# Designing a minibinder against an Aquirufa RelE/ParE family toxin

The binder covered a largely helical surface of its target, a type II toxin-antitoxin system RelE/ParE family toxin from unclassified Aquirufa. That surface ran from a short strand near the N-terminus along the helices that followed, mixing nonpolar side chains with polar ones.

Target sequence: MTCYKIHSAPLVYAELNGSVLWYNRQAAQLGGHFLKQISNSIGLISQFPHVTYIRYSPQIRCCIISHFPYMIHYQVDEGKQAIYIIAILHMRRKGSER

Starting binder, 87 residues: MPKELRLLIAFIIKTQYFIRKAKSKEEAKEMVRRLAKRFGIEGFEKDLDEIVDFGFDSDSSEESFRAMLEAAIEEGFDFSDLEWGEL

Here is the predicted structure of the unmutated complex.
Amino acid sequence: MTCYKIHSAPLVYAELNGSVLWYNRQAAQLGGHFLKQISNSIGLISQFPHVTYIRYSPQIRCCIISHFPYMIHYQVDEGKQAIYIIAILHMRRKGSER
Amino acid sequence: MPKELRLLIAFIIKTQYFIRKAKSKEEAKEMVRRLAKRFGIEGFEKDLDEIVDFGFDSDSSEESFRAMLEAAIEEGFDFSDLEWGEL
Repeated sequence: MTCYKIHSAPLVYAELNGSVLWYNRQAAQLGGHFLKQISNSIGLISQFPHVTYIRYSPQIRCCIISHFPYMIHYQVDEGKQAIYIIAILHMRRKGSER
Repeated sequence: MPKELRLLIAFIIKTQYFIRKAKSKEEAKEMVRRLAKRFGIEGFEKDLDEIVDFGFDSDSSEESFRAMLEAAIEEGFDFSDLEWGEL
């Protein structure tokens, strides 16, 4: 059993907070559900850091968060067995228009 | 639960606790800015202030806060280590 060590950029703390508050405004249970899916996704990439697509050259991978239009942007350091979460962002219209 | 995930959850829960506890937006912003400094989060004061404004202005209910706490427990968050006092 190998779990990669997780580190987060400081901006992630603000981004997640804002998203959770936004979902709480939409419905009482949604912020909690979002938090649960974030937890599941971080757990997944800590065990399977290469299960995801490389979106921006071989350095940055994105994990789609189940049931929510958000992605975890992260990098993997194999030598340190560490994951660096750079951002958790909405699938914005600017980058992935639909 | 990875340590970093625990820190993220703790920050979110404490932020929303302070927003609910504060008597004004200005008090809530001060509390959250102090919390951010303790977490080593500097340079994002405007982002945090906007979050506090949104949280204070929304119909943020005890029901929503309780649901968030329950979700954290389901994910293995241990509240025995969480300090609820002011920072």

The structures were modelled rather than measured, so every effect on binding is a prediction. Each mutant was built on the incumbent, the best design so far, and compared with it. All mutations were in the binder, and residues of the toxin are marked "target".

## 1. F11M and Q16K

With F11M and Q16K, the mutant ranked far worse than the starting design. In the binder's first helix, F11 had rested against target Y13, while Q16 touched target L21 and hydrogen-bonded to target N24. The mutant could not be placed reliably. Losing an aromatic ring or replacing a neutral amide with a charge could each have been responsible.

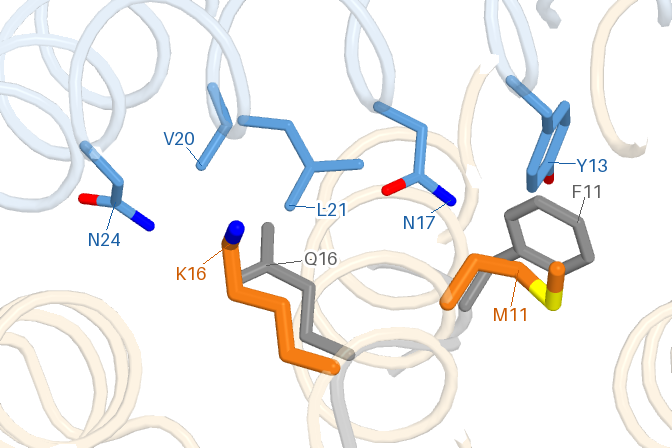
Q16K and F11M laid onto the earlier design's pose near target Y13, L21 and N24, with old side chains gray, new ones orange and target residues blue. Throughout, dashed lines are the polar contacts of just the one model drawn; the description keeps to bonds found in a majority of the models.

## 2. L8F, F54W and E75D

The combination of L8F, F54W and E75D ranked far worse. F8 reached beyond target Y13 to target S8, V12, L16 and I42, and W54 kept the same partners in helix 3. In helix 4, the shorter D75 lost its hydrogen bond to target S39. Binder E4 also lost contact with target I6 and H7 and its bond to the target S8 backbone, perhaps displaced by the nearby ring.

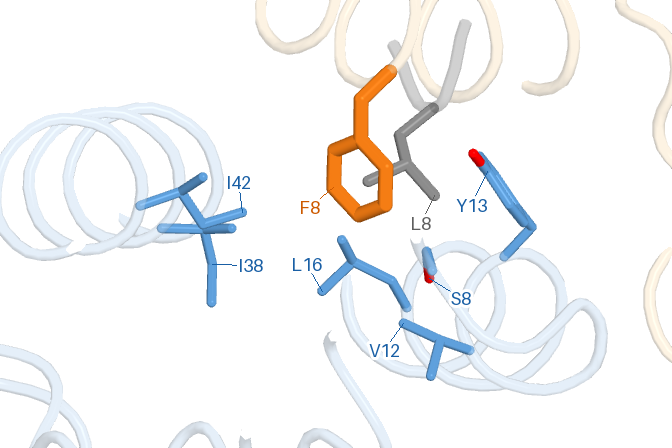
L8F with target S8, V12, Y13, L16, I38 and I42.

## 3. E4T and L7F

E4T with L7F also ranked far worse. E4, in helix 1, had lain along target I6, H7 and S8, hydrogen-bonding to target Y13 and to both the backbone and side chain of target S8. L7 had touched target Y13. No dependable binding position emerged, possibly because threonine was too short to make glutamate's bonds.

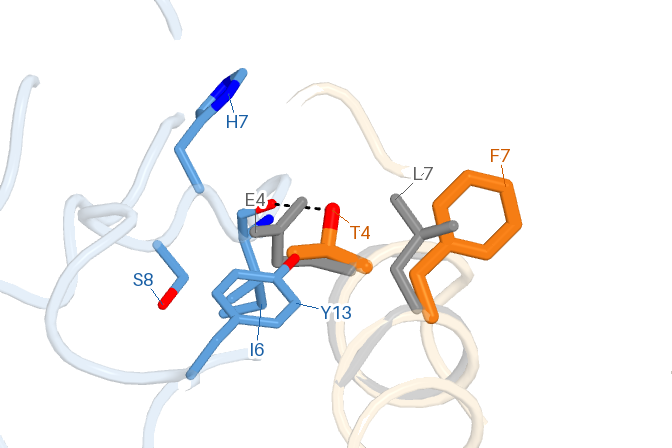
E4T and L7F beside target I6, H7, S8 and Y13.

## 4. I12V and M68S

Pairing I12V with M68S gave a mutant that ranked better and became the incumbent. The smaller V12 still met target L16, N17 and V20 from helix 1. In helix 4, M68 had only grazed target V20, G32 and L35, and S68 added faint contact with target N24 and G31. Binder F11 gained target N17. Less bulk may have let the helices settle, but neither mutation was tested alone.

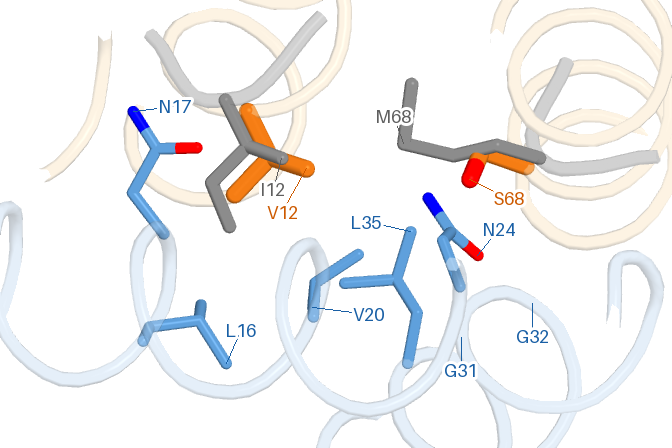
I12V and M68S among target L16, N17, V20, N24, G31, G32 and L35.

## 5. P2S, L7F and A71S

The mutant carrying P2S, L7F and A71S ranked worse. Near the N-terminus, S2 lost proline's slight contact with target S46, while F7 stayed against target Y13. In helix 4, S71 gained a hydrogen bond to the target G32 backbone but lost alanine's contact with target K36. The new bond did not make up for the other changes, perhaps because a hydroxyl must give up water to form it.

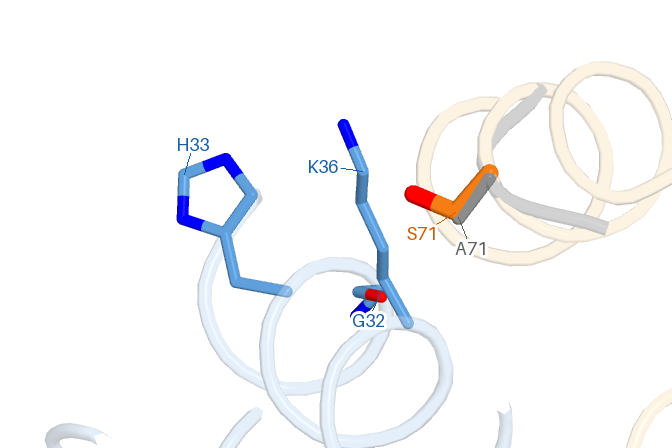
A71S next to target G32, H33 and K36.

## 6. E4Q and F11I

E4Q plus F11I ranked far worse, and the model could not settle on an arrangement. Glutamine kept the length of E4 but removed its charge and one acceptor oxygen, which may have disrupted bonding to target S8 and Y13. Isoleucine also removed the flat ring that had lain against target Y13 and N17, so the cause remained ambiguous.

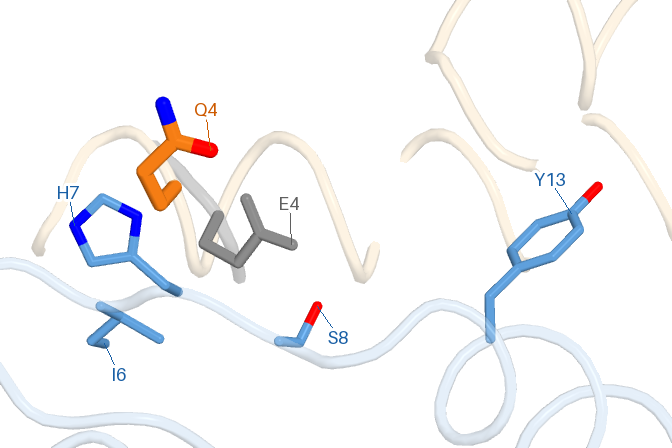
E4Q alongside target I6, H7, S8 and Y13.

## 7. G43S, I51V and S64A

Together, G43S, I51V and S64A ranked better, and all were carried forward. Loop position 43 had no consistent target contact before or after. V51 kept target A14, N17 and G18 from helix 3, while A64 in helix 4 added target A28 to its contact with target N24. Binder D47 gained target L11, though F11 lost target N17 and A71 lost target K36. Compact nonpolar groups plausibly suited these close approaches, and alanine favors helices.

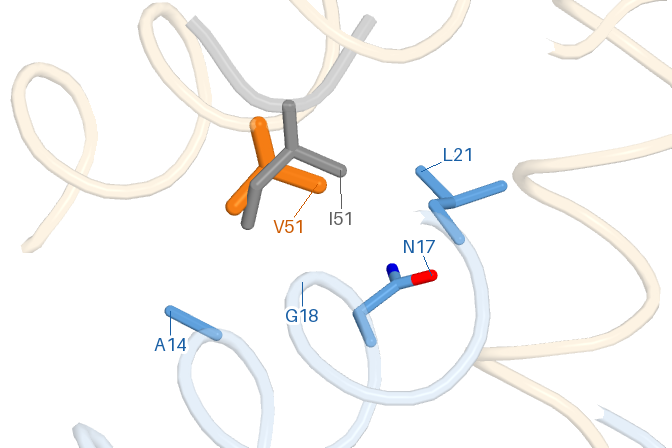
I51V facing target A14, N17, G18 and L21.

## 8. I9D and L48M

Introducing I9D and L48M left the mutant ranking far worse, without a trustworthy binding position. I9 in helix 1 had met target L35, and L48 in helix 3 had covered target A14. Methionine preserved the nonpolar character, whereas aspartate put a charge where a leucine had been the partner, probably the more costly change.

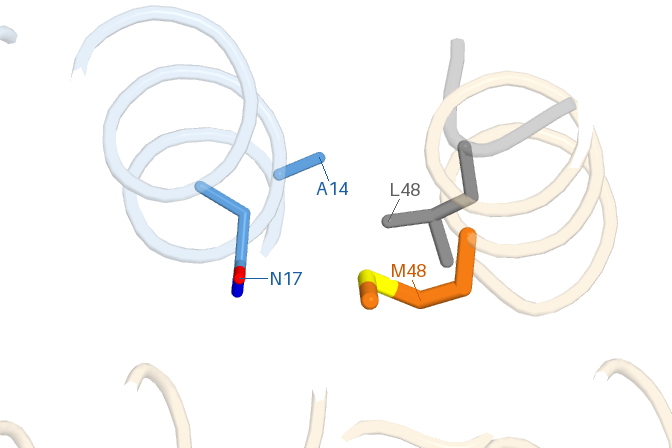
L48M near target A14 and N17.

## 9. I41H and A67I

The I41H and A67I mutant ranked far worse. H41 kept the loop's contacts with target P10 and Y13, and I67 in helix 4 added target A28 to target Q29. These contacts did not explain the drop, though a more polar loop residue or a bulky branch between helices might have fitted poorly.

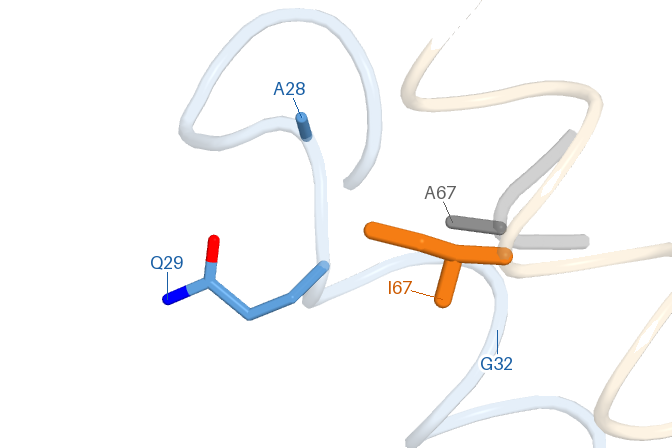
A67I with target A28, Q29 and G32.

## 10. L8S and A71Y

L8S combined with A71Y ranked far worse and yielded no reliable complex. L8 had nestled among target V12, Y13 and L16, a nonpolar patch that serine would scarcely cover. A71 had sat against target G32, where the helices probably ran too close for tyrosine. Either a cavity or a clash could have accounted for the result.

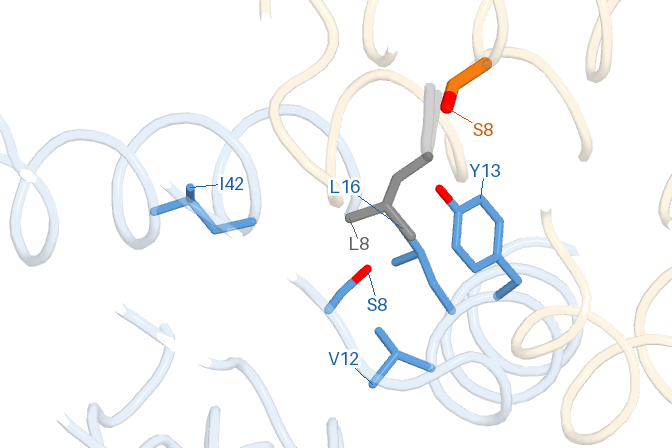
L8S laid onto the earlier design's pose, with target S8, V12, Y13, L16 and I42.

## 11. D47E, L48M and D59G

With D47E, L48M and D59G, the mutant ranked about level with the incumbent, which was retained. In helix 3, E47 still touched target L11 and M48 still covered target A14. Loop position 59 remained without a regular partner, and binder F11 regained target N17. Methionine's acceptance here pointed to I9D as the likelier problem in mutant 8.

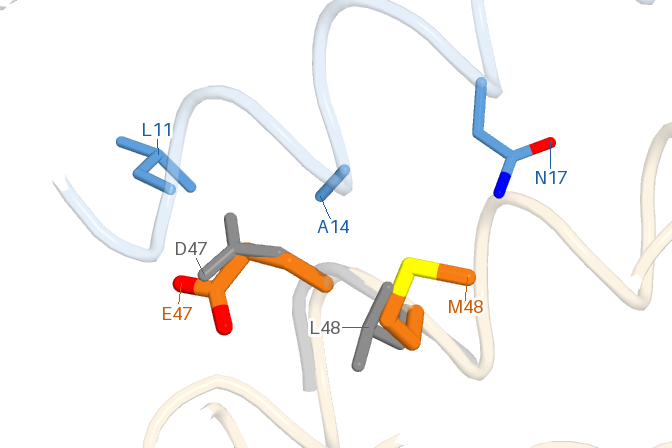
D47E and L48M opposite target L11, A14 and N17.

## 12. M1Q and A67R

M1Q with A67R ranked far worse, and its placement was uncertain. M1 had only brushed target S39, whereas A67 had sat against target Q29. Arginine was therefore the stronger suspect, and, taken with the earlier isoleucine, it suggested little spare room at position 67.

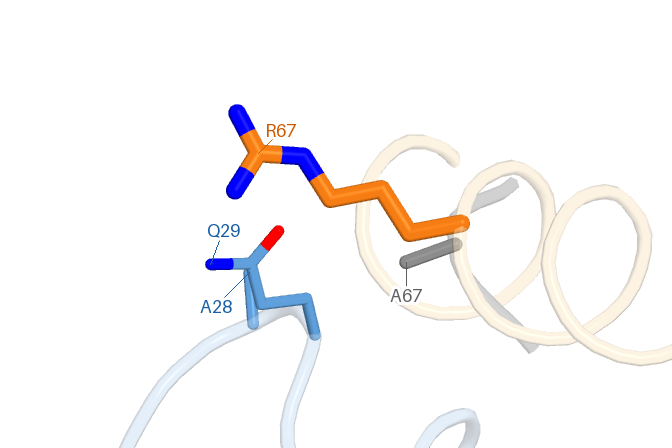
A67R beside target A28 and Q29.

## 13. L7N and F44A

The pair L7N and F44A ranked better and entered the incumbent. N7 kept contact with target Y13, so that edge of helix 1 evidently accepted a polar side chain. In the loop, A44 kept target P10 but gave up phenylalanine's contact with target L11. Removing the ring may have eased crowding, though the contacts alone did not explain the gain.

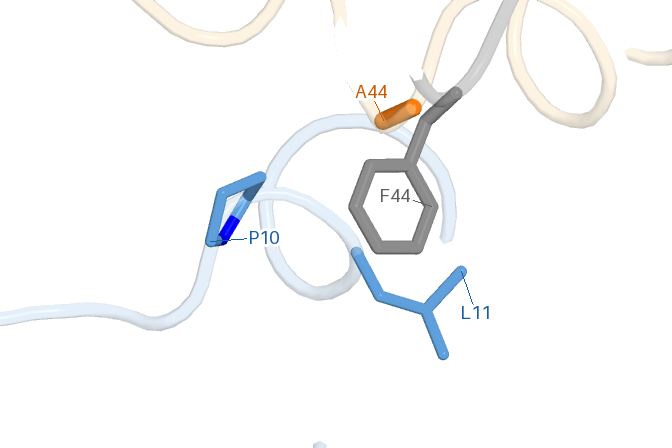
F44A near target P10 and L11.

## 14. E4L, L48K and S68A

A mutant with E4L, L48K and S68A ranked far worse, with no credible binding position. Leucine could not reproduce the side-chain hydrogen bonds of E4 to target S8 and Y13, and lysine brought a charge toward the methyl of target A14. S68 had made only glancing contacts, so its replacement seemed the least likely cause.

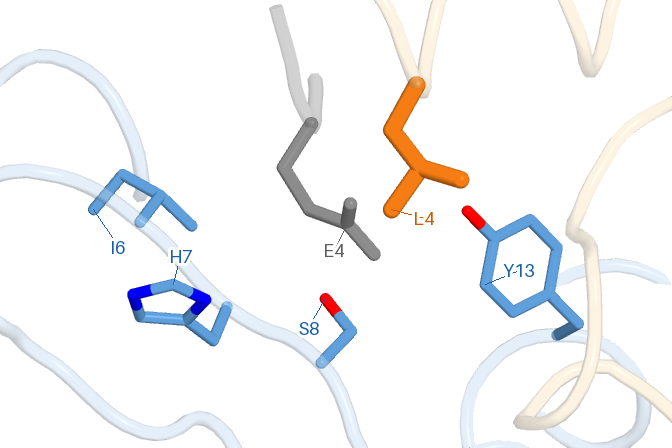
E4L laid onto the earlier design's pose, with target I6, H7, S8 and Y13.

## 15. F54G and E63G

F54G and E63G together ranked worse. F54 had spread across target L21, W22 and R25, and E63 in helix 4 had touched target A28. These contacts gave way to backbone hydrogen bonds, from G54 to target R25 and from G63 to target N24. Those were probably poor compensation for the lost packing, and glycine also tends to loosen helices.

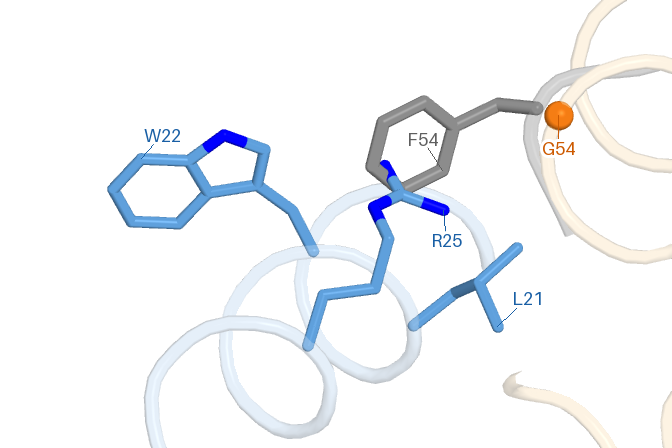
F54G with target L21, W22 and R25.

## 16. L5M and L48E

The mutant bearing L5M and L48E ranked far worse and could not be positioned with confidence. L5 in helix 1 had leaned against target S39 and I42, and methionine was a fairly conservative replacement. Glutamate over target A14 was the likelier cause, consistent with the earlier results at position 48, where methionine was tolerated and lysine accompanied a large drop.

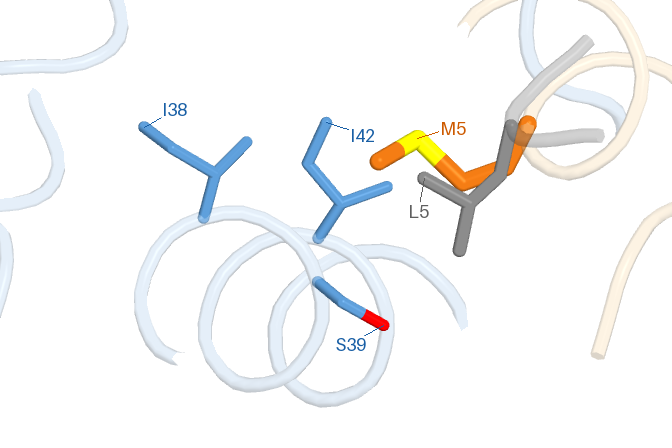
L5M next to target I38, S39 and I42.

## The best design and what the target wants

Mutant 13 was the best overall. It carried L7N, I12V, G43S, F44A, I51V, S64A and M68S, ranked far better than the starting design, and had a confidently predicted interface.

Final sequence: MPKELRNLIAFVIKTQYFIRKAKSKEEAKEMVRRLAKRFGIESAEKDLDEVVDFGFDSDSSEEAFRASLEAAIEEGFDFSDLEWGEL

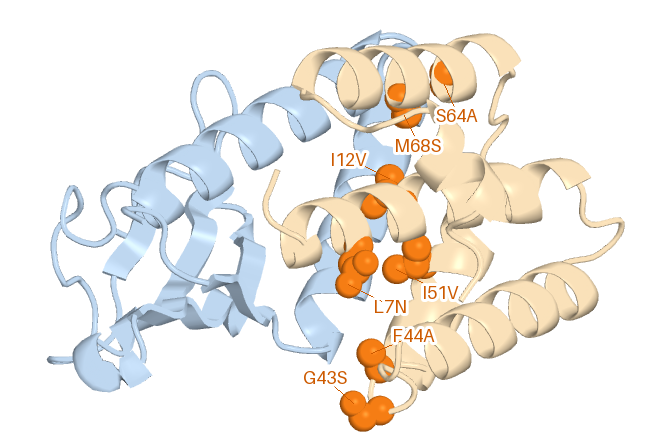
The whole final complex, with the target pale blue, the binder pale orange and side chains that differ from the start as orange spheres.

Because mutations always came in groups, preferences at single positions remained inferences. In helix 1, the predictions favored glutamate at position 4, bonded to target S8 and Y13, since every mutant that replaced it lost a reliable placement. They also favored a nonpolar face, with L5 against target I42, L8 against target Y13 and L16, I9 against target L35, F11 against target Y13 and V12 against target L16 and V20. Beside that face, T15 and Q16 supplied neutral hydrogen bonds to target N17 and N24.

Further along, the favored designs had I41 against target P10 and Y13, leucine or methionine at 48 over target A14, and F54 across target L21, W22 and R25. Helix 4 presented alanines at 64, 67 and 71 to target A28, Q29 and G32. It ended with a salt bridge from E74 to target K36 and a hydrogen bond from E75 to target S39, the latter apparently needing glutamate's reach.

The predictions disfavored charges at 9 and 48, bulk at 67 and 71, and either a ring or a small polar group at 8. Extra contacts alone were no sign of progress. Overall, they favored keeping the hydrogen-bonding and nonpolar anchors while using smaller side chains at 12, 44, 51 and 68.